How does a protein loop grip a surface that water already suits so well? The site on this universal stress protein, built from helices and a beta strand, mixes acidic and basic side chains with hydrophobic ones. A binder has to cover the greasy parts without leaving charges or backbone groups stranded from their partners.

The target sequence: MFKQILVPVDIAALEKGGDILRKASELLDEGGSITLLHVVEEVPAYLSIDIPVDVIDNAVEDAKDKLKQLKDELKVDAHIELRTGPASREILSAAKDRKTDLIIIASHRPDLSNYLLGSTADRVVRHATCSVLVRR

The starting binder, a nanobody (VHH): QLQLVESGGGLVQAGGSLRLSCTASGFTFSAGWFRQGPGKEREFVASISGSGSSTYYADSVKGRFTISRDNAKNTLYLQMNSLKSEDTAVYYCAAADVEVPYPRFVYDYWGKGTRVTVSS

Here is the predicted structure of the unmutated complex.
């Protein structure tokens, strides 16, 4: 059983985030906490466009609303955290800040020609200082 | 129904100091201070994460103001030093029930404000 579980979720794949959140509830020790995390990714520098600050703020607000809805639908008592930046960096930083003892992440399942973890999950597994559960 | 009550405002001479407090009726995560000067729009002053480990400041107050919190008392603080006449404003405490990434986020809960007047 774990006391501090971090569940990074992709807003575009909330159904999978819900499955992972249910698993987190099963693994949680009494008195433990779950953090539901979404990282709003930075605009890649190669796009050569200025993104207005309010576009980023709106994306954070939209993600907040979706995570609150997911938490309410599943009736799981979880803390919600939103970050901006590179996904793997922010996931690892959040884990450190919250003294996380388990990260539960989805495995990326691309087409049949590619069996590797997605780049975010791969970097998290390589660099985490706590247990990582990759859920398929 | 989280309620936020500010205190500590008042009249102070330029160069002086004040400490604002904001007491919450329940647990908060990201929290911060905003202010609205005469004839101006409300502006960000400072924010702090739920644990207190991360702080952010507007450029206009950096080095003069310090945000802190006491989670055992559900209280947020703003220590204001080297006050200037342009710091005259109504100061608002704001809080979220989620952790948010930076100071421009729209907070869900707001206090009614406490007035700070800096005389020259």
């Amino acid at each position: 059983m774990f006391k501090q579980i971090l569940v990074p979720v992709d807003i575009a794949a909330l159904e999978k985030g819900g499955d992972i959140l249910r698993k987190a509830s099963e693994l949680l020790d009494e008195g433990g906490s779950i953090t539901l995390l979404h990282v709003v990714e930075e605009v890649p520098a190669y796009l050569s466009i200025d993104i207005p600050v309010d576009v980023i703020d709106n994306a954070v607000e939209d993600a907040k609303d979706k995570l609150k809805q997911l938490k309410d639908e599943l009736k799981v008592d979880a803390h919600i955290e939103l970050r901006t930046g590179p996904a793997s960096r922010e996931i690892l930083s959040a884990a450190k800040d919250r003294k996380t003892d388990l990260i539960i992440i989805a495995s990326h399942r691309p087409d049949l020609s590619n069996y590797l973890l997605g780049s975010t999950a791969d970097r998290v597994v390589r660099h985490a200082t706590c247990s990582v559960l990759v859920r398929r | 129904q989280l309620q936020l009550v500010e205190s500590g405002g008042g009249l102070v001479q330029a160069g002086g100091s004040l400490r604002l407090s904001c007491t919450a009726s329940g647990f908060t995560f990201s929290a911060g201070w905003f202010r609205q000067g005469p004839g101006k729009e409300r502006e960000f002053v400072a924010s702090i994460s739920g644990s207190g480990s991360s702080t952010y400041y507007a450029d206009s107050v950096k080095g003069r103001f310090t945000i802190s919190r006491d989670n055992a008392k559900n209280t947020l603080y703003l220590q204001m030093n080297s006050l200037k006449s342009e710091d005259t404003a109504v100061y608002y405490c704001a809080a979220a029930d989620v952790e948010v990434p930076y100071p421009r986020f729209v907070y869900d809960y707001w206090g009614k404000g406490t007035r700070v007047t800096v005389s020259s």

Every structure here is computed, and every effect comes from comparing predicted interfaces, with nothing measured. Numbering runs sequentially along each chain and follows no antibody scheme. Each trial modifies the template, meaning the best design so far.

Q: The starting nanobody has no reliable placement on the target. What happens on changing proline 101 to leucine in its third binding loop, CDR3?

A: Predicted affinity rises, and this becomes the template. Leu101 forms a backbone hydrogen bond with the backbone of target Leu82 and rests against target Arg83. Proline lacks an amide hydrogen and restricts the chain, so removing it probably lets the loop pair with the target's strand.

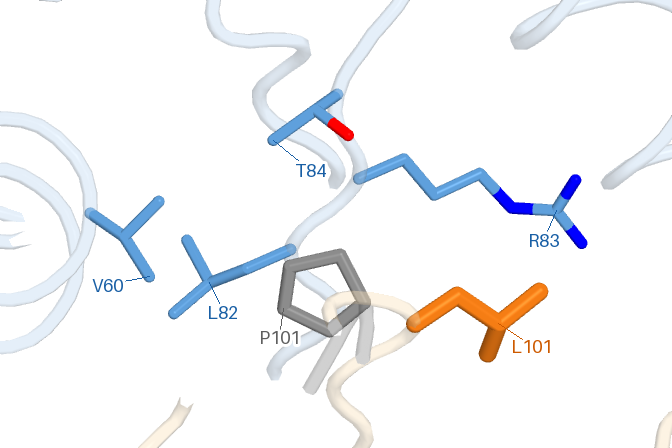
Proline 101 to leucine near target Val60, Leu82, Arg83 and Thr84, with the old side chain gray, the new one orange and target residues blue. Throughout, dashed lines are the polar contacts of just the one model drawn; the text counts only contacts that most of the models share.

Q: Binder Phe29, in CDR1, only grazes target His79. What about phenylalanine 29 to histidine?

A: Predicted binding is essentially unchanged, and the template stays. Histidine meets His79 just as lightly, which may be why the choice of ring matters little.

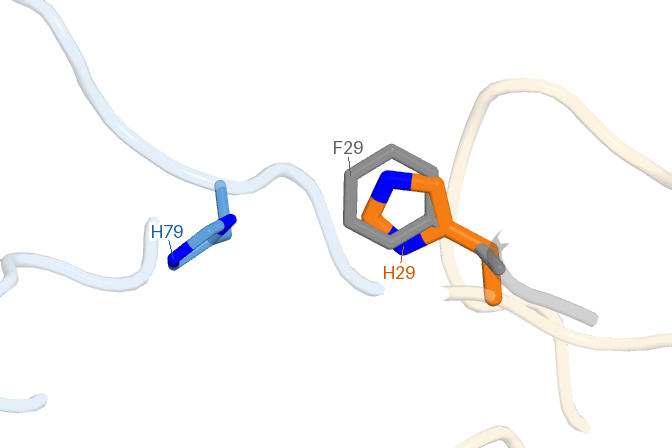
Phenylalanine 29 to histidine beside target His79.

Q: Binder Phe105 lies against Val60, Glu61 and Lys64 on a target helix. How does phenylalanine 105 to leucine fare?

A: The replacement is predicted to impair binding and is dropped. Leucine merely brushes Glu61 and Lys64, and binder Leu101 loses target Arg83, although binder Val98 and Val106 gain contacts. The smaller side chain probably cannot span the helix as the ring does.

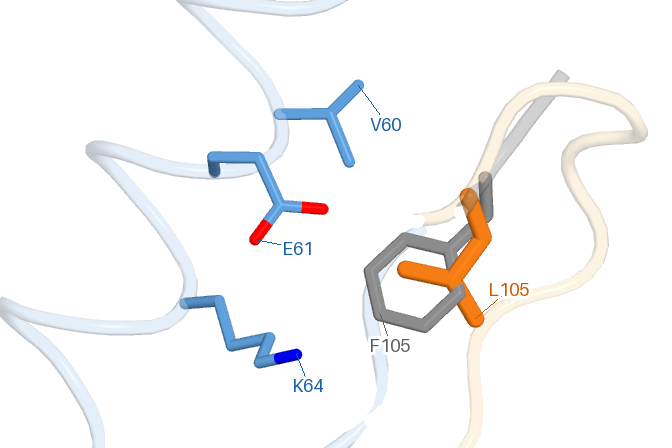
Phenylalanine 105 to leucine with target Val60, Glu61 and Lys64.

Q: Binder Glu99 pairs its backbone with target Ile80 and Leu82 and touches Glu81. What follows from glutamate 99 to alanine?

A: Predicted affinity falls sharply, and the nanobody no longer has a dependable position. Alanine could make the same backbone bonds, so those alone do not explain the loss. A polar or acidic side chain may help hold this stretch in place.

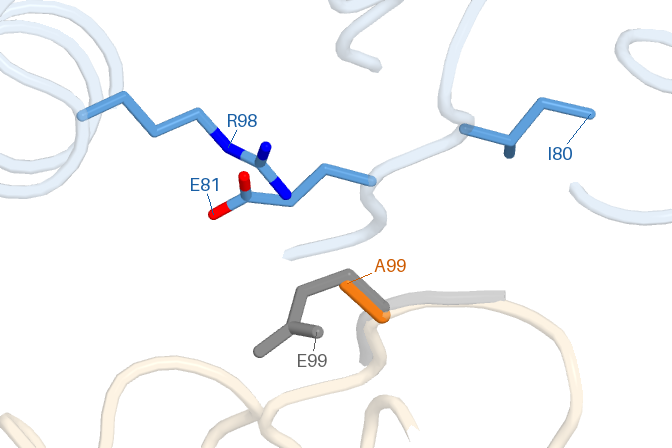
Glutamate 99 to alanine with target Ile80, Glu81 and Arg98.

Q: Binder Val100 sits against target Leu82. What does valine 100 to aspartate do?

A: It is predicted to impair binding severely, leaving no trustworthy model of the complex. Pressing a carboxylate against leucine would likely strip away its water without supplying a partner.

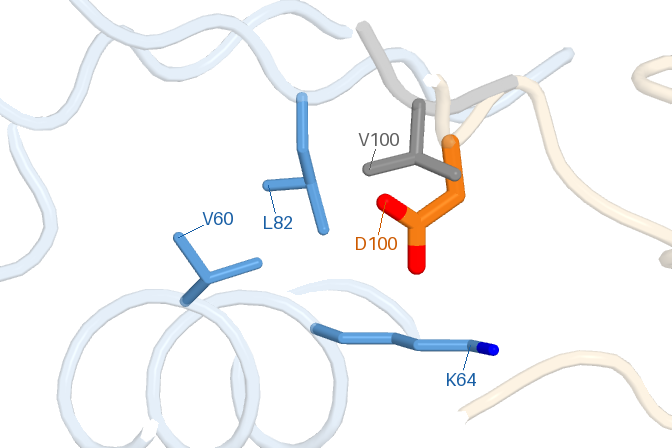
Valine 100 to aspartate with target Val60, Lys64 and Leu82.

Q: Binder Phe29 skims target His79, Asp97 forms a salt bridge with target Lys68, Val98 contacts target Lys64 and Ile80, and Phe105 covers the helix. What if phenylalanine 29 to serine, aspartate 97 to glutamine, valine 98 to threonine and phenylalanine 105 to methionine come together?

A: Predicted affinity falls steeply, and the set is discarded. The binder's placement becomes uncertain. Losing both a charge pair and hydrophobic surface could be responsible, but no single replacement can be blamed.

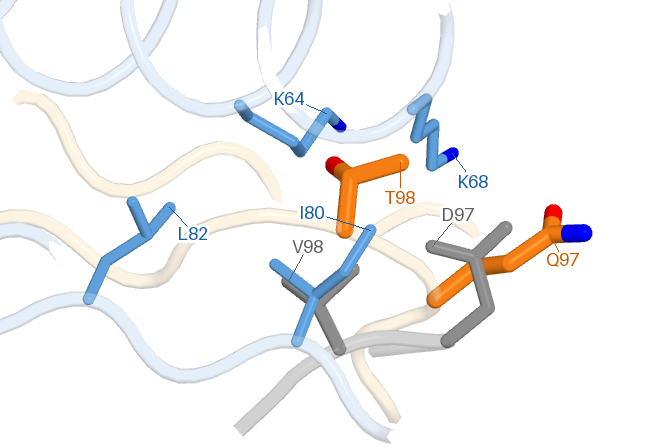
Valine 98 to threonine and aspartate 97 to glutamine, laid onto the template's pose, with target Lys64, Lys68, Ile80 and Leu82.

Q: Binder Phe29 and Val106 lightly touch target His79 and Glu61 respectively, Ser49 in CDR2 has no consistent contact, and Glu99 pairs with the strand. What comes of combining phenylalanine 29 to histidine, serine 49 to asparagine, glutamate 99 to aspartate and valine 106 to threonine?

A: Together they are predicted to improve binding, and all four enter the template. Asp99 keeps the backbone pairing and adds a salt bridge to target Arg98, despite lying near the like charge of target Glu81. Contacts at the other three positions hardly change. The bridge is a plausible contributor, though this trial does not isolate it.

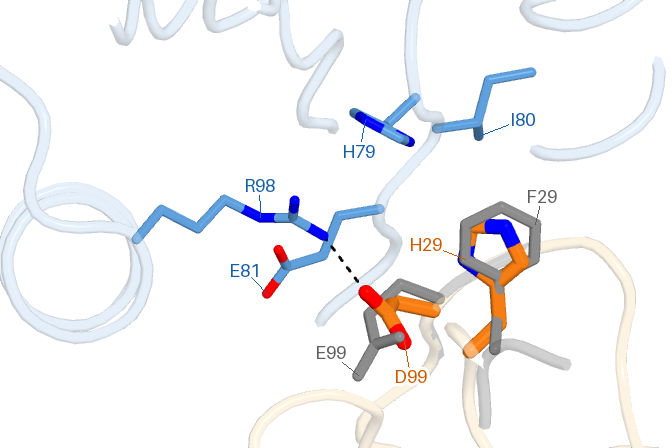
Glutamate 99 to aspartate and phenylalanine 29 to histidine with target His79, Ile80, Glu81 and Arg98.

Q: In this template, binder Phe105 leans on target Val60 and Lys64. How does phenylalanine 105 to leucine behave here?

A: Again predicted affinity falls, so phenylalanine stays. Leucine only skims the helix. Despite some new contacts with target His79 and Lys68, binder Asp97 loses a salt bridge to target Lys64, and Leu101 loses its backbone bond. The ring may help position the whole loop.

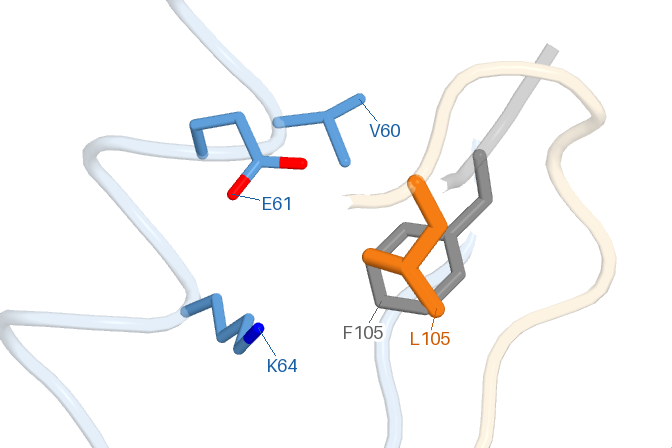
Phenylalanine 105 to leucine beside target Val60, Glu61 and Lys64.

Q: Binder Val100 still touches target Leu82. What is the effect of valine 100 to leucine?

A: This is predicted to impair binding and is not kept. Leucine still reaches Leu82, and contacts with target His79 grow, but the same salt bridge and backbone bond disappear as in the previous trial. Valine's compact, strand-favoring shape seems to matter along with its hydrophobicity.

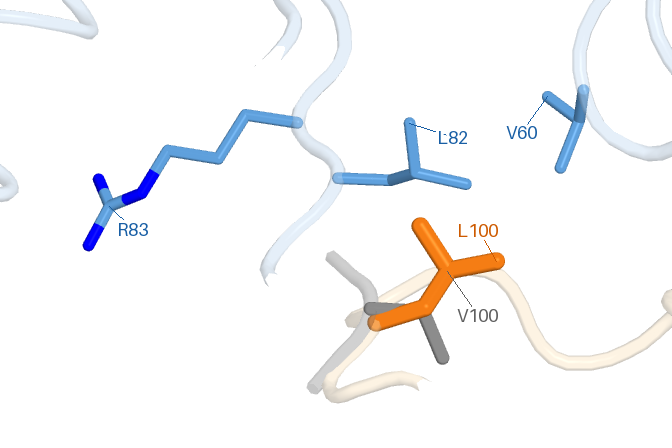
Valine 100 to leucine with target Val60, Leu82 and Arg83.

Q: Binder Asp99 and Leu101 pair with the target strand, Phe105 meets the helix, and Thr106 grazes target Glu61. What about aspartate 99 to glutamate, leucine 101 to isoleucine, phenylalanine 105 to leucine and threonine 106 to proline together?

A: Predicted affinity falls a long way, and no convincing arrangement remains. Leucine at 105 is unfavorable alone, and proline may distort the loop, but the four effects cannot be separated.

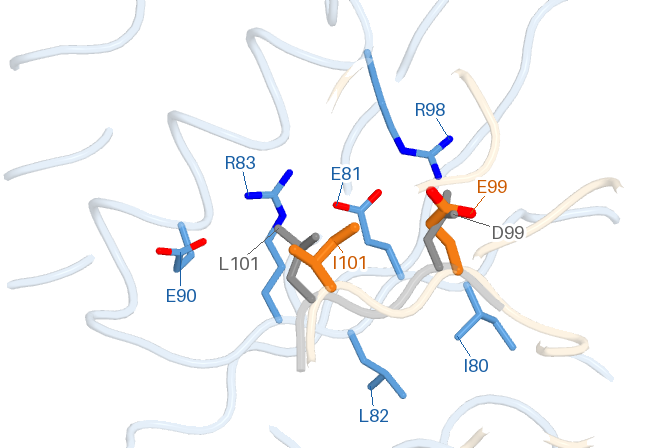
Aspartate 99 to glutamate and leucine 101 to isoleucine with target Ile80, Glu81, Leu82, Arg83, Glu90 and Arg98.

Q: Binder Arg104 lies against target Val53 and forms a salt bridge with target Asp57. What happens with arginine 104 to alanine?

A: The result is a large fall in predicted affinity, so arginine remains. Alanine scarcely reaches Asp57. Arginine's length and positive charge probably anchor the loop to this end of the helix.

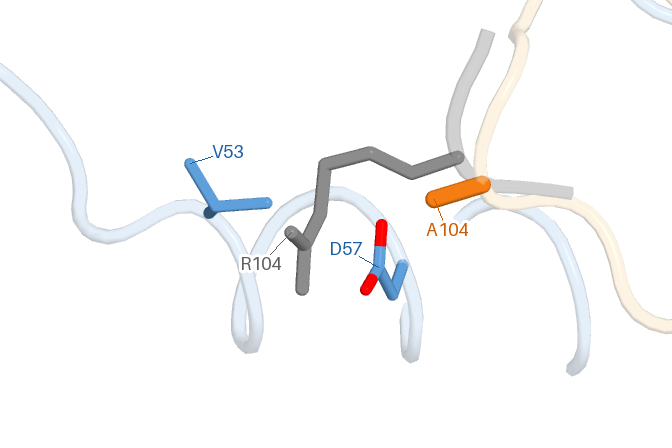
Arginine 104 to alanine with target Val53 and Asp57.

Q: Binder Leu101 bonds to the backbone of target Leu82 and contacts Arg83. What does leucine 101 to methionine bring?

A: Predicted affinity holds about level, and the template keeps leucine. Methionine preserves both interactions, suggesting some freedom in side-chain shape.

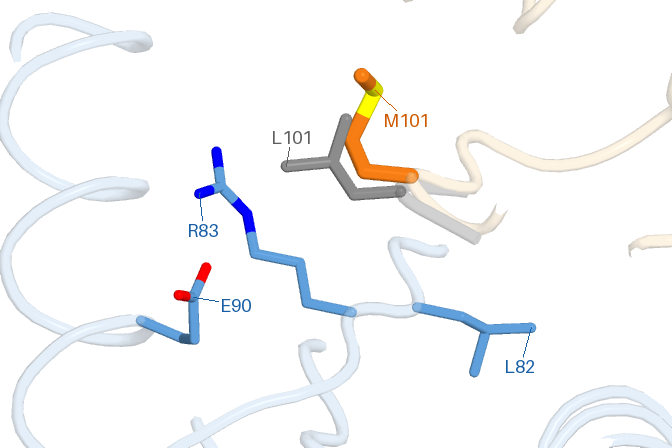
Leucine 101 to methionine with target Leu82, Arg83 and Glu90.

Q: Starting from those same contacts, how does leucine 101 to isoleucine compare?

A: There is little predicted difference, so leucine stays. Isoleucine also retains both interactions. A free backbone amide and a medium-sized hydrophobic side chain appear sufficient here.

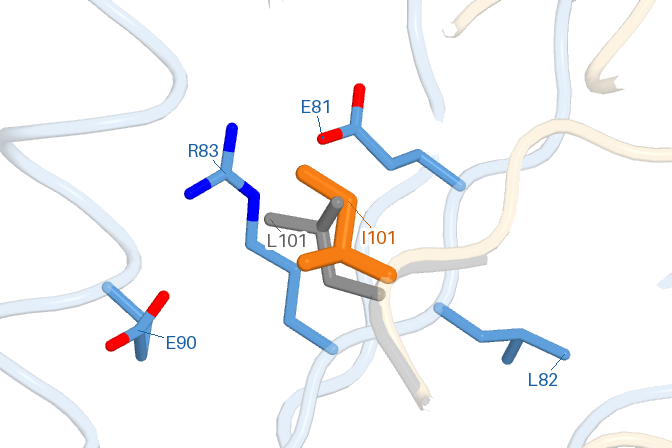
Leucine 101 to isoleucine with target Glu81, Leu82, Arg83 and Glu90.

Q: Binder Thr106 makes glancing contact with target Glu61. What results from threonine 106 to serine?

A: Modelled binding stays much the same, and threonine is retained. Serine touches Glu61 just as faintly, so threonine's extra methyl group probably contributes little.

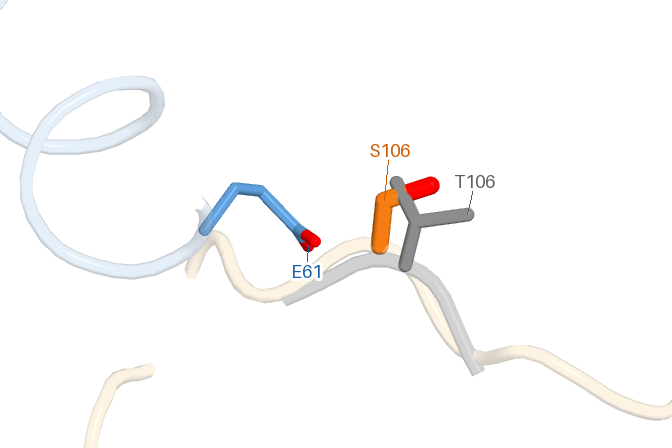
Threonine 106 to serine beside target Glu61.

Q: Binder Val98 nestles among target Lys64, Lys68 and Ile80. Where does valine 98 to leucine lead?

A: Predicted affinity rises, and leucine joins the template. It touches the same residues, perhaps filling the space between Ile80 and the lysines' hydrocarbon stems more fully. Binder Asp99 gains a hydrogen bond to target His79, Thr106 a backbone hydrogen bond to target Glu61, and Leu101 a contact with target Glu81. Meanwhile, binder Asp97 loses its bridge to target Lys64, and Phe105 its contact with target Val60.

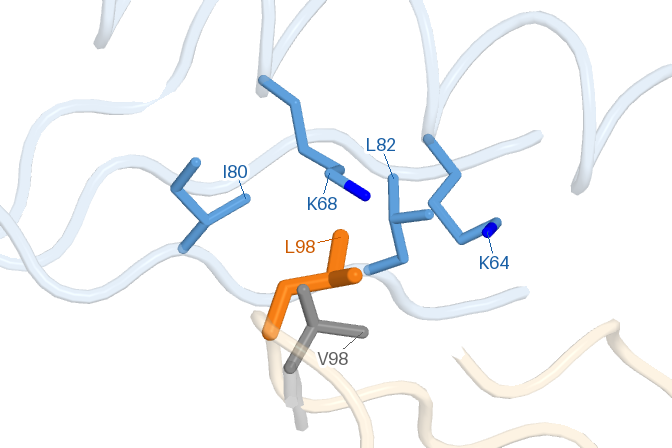
Valine 98 to leucine with target Lys64, Lys68, Ile80 and Leu82.

This last template is the best design overall, carrying His29, Asn49, Leu98, Asp99, Leu101 and Thr106. It is predicted to bind far better than the starting nanobody, though confidence in its modelled interface is only moderate.

Its sequence: QLQLVESGGGLVQAGGSLRLSCTASGFTHSAGWFRQGPGKEREFVASINGSGSSTYYADSVKGRFTISRDNAKNTLYLQMNSLKSEDTAVYYCAAADLDVLYPRFTYDYWGKGTRVTVSS

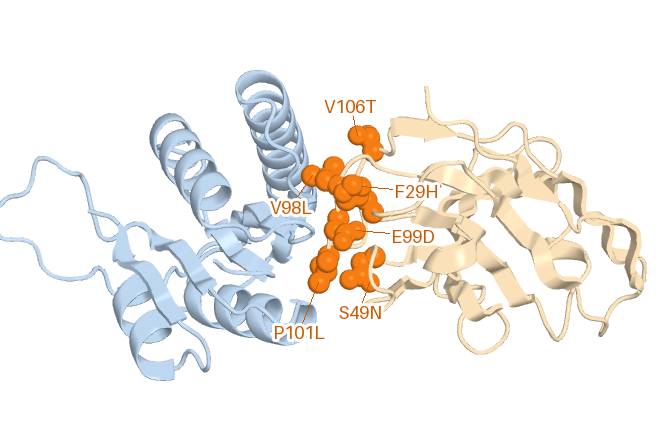
The final complex, with the target pale blue, the binder pale orange and side chains that differ from the start as orange spheres.

The predictions favor a CDR3 that pairs with the backbone of target Ile80 and Leu82 through binder positions 99 and 101. Along that stretch they prefer leucine at 98, an acidic residue at 99, valine at 100, and leucine, methionine or isoleucine at 101.

Facing the helix, they favor binder Arg104 opposite target Asp57, and phenylalanine over leucine at 105, although that ring is not among the final model's main contacts. In that model, binder Asp97 pairs with target Lys68, Asp108 with target Lys64 and Lys68, and Tyr102 contacts target Ile56, Asp57, Val60 and Thr84, but none of these three is tested alone. Binder positions 29 and 106 tolerate conservative replacements.

The choices to avoid, by these predictions, are proline at 101, alanine at 99 or 104, a negative charge or a longer side chain at 100, and leucine at 105.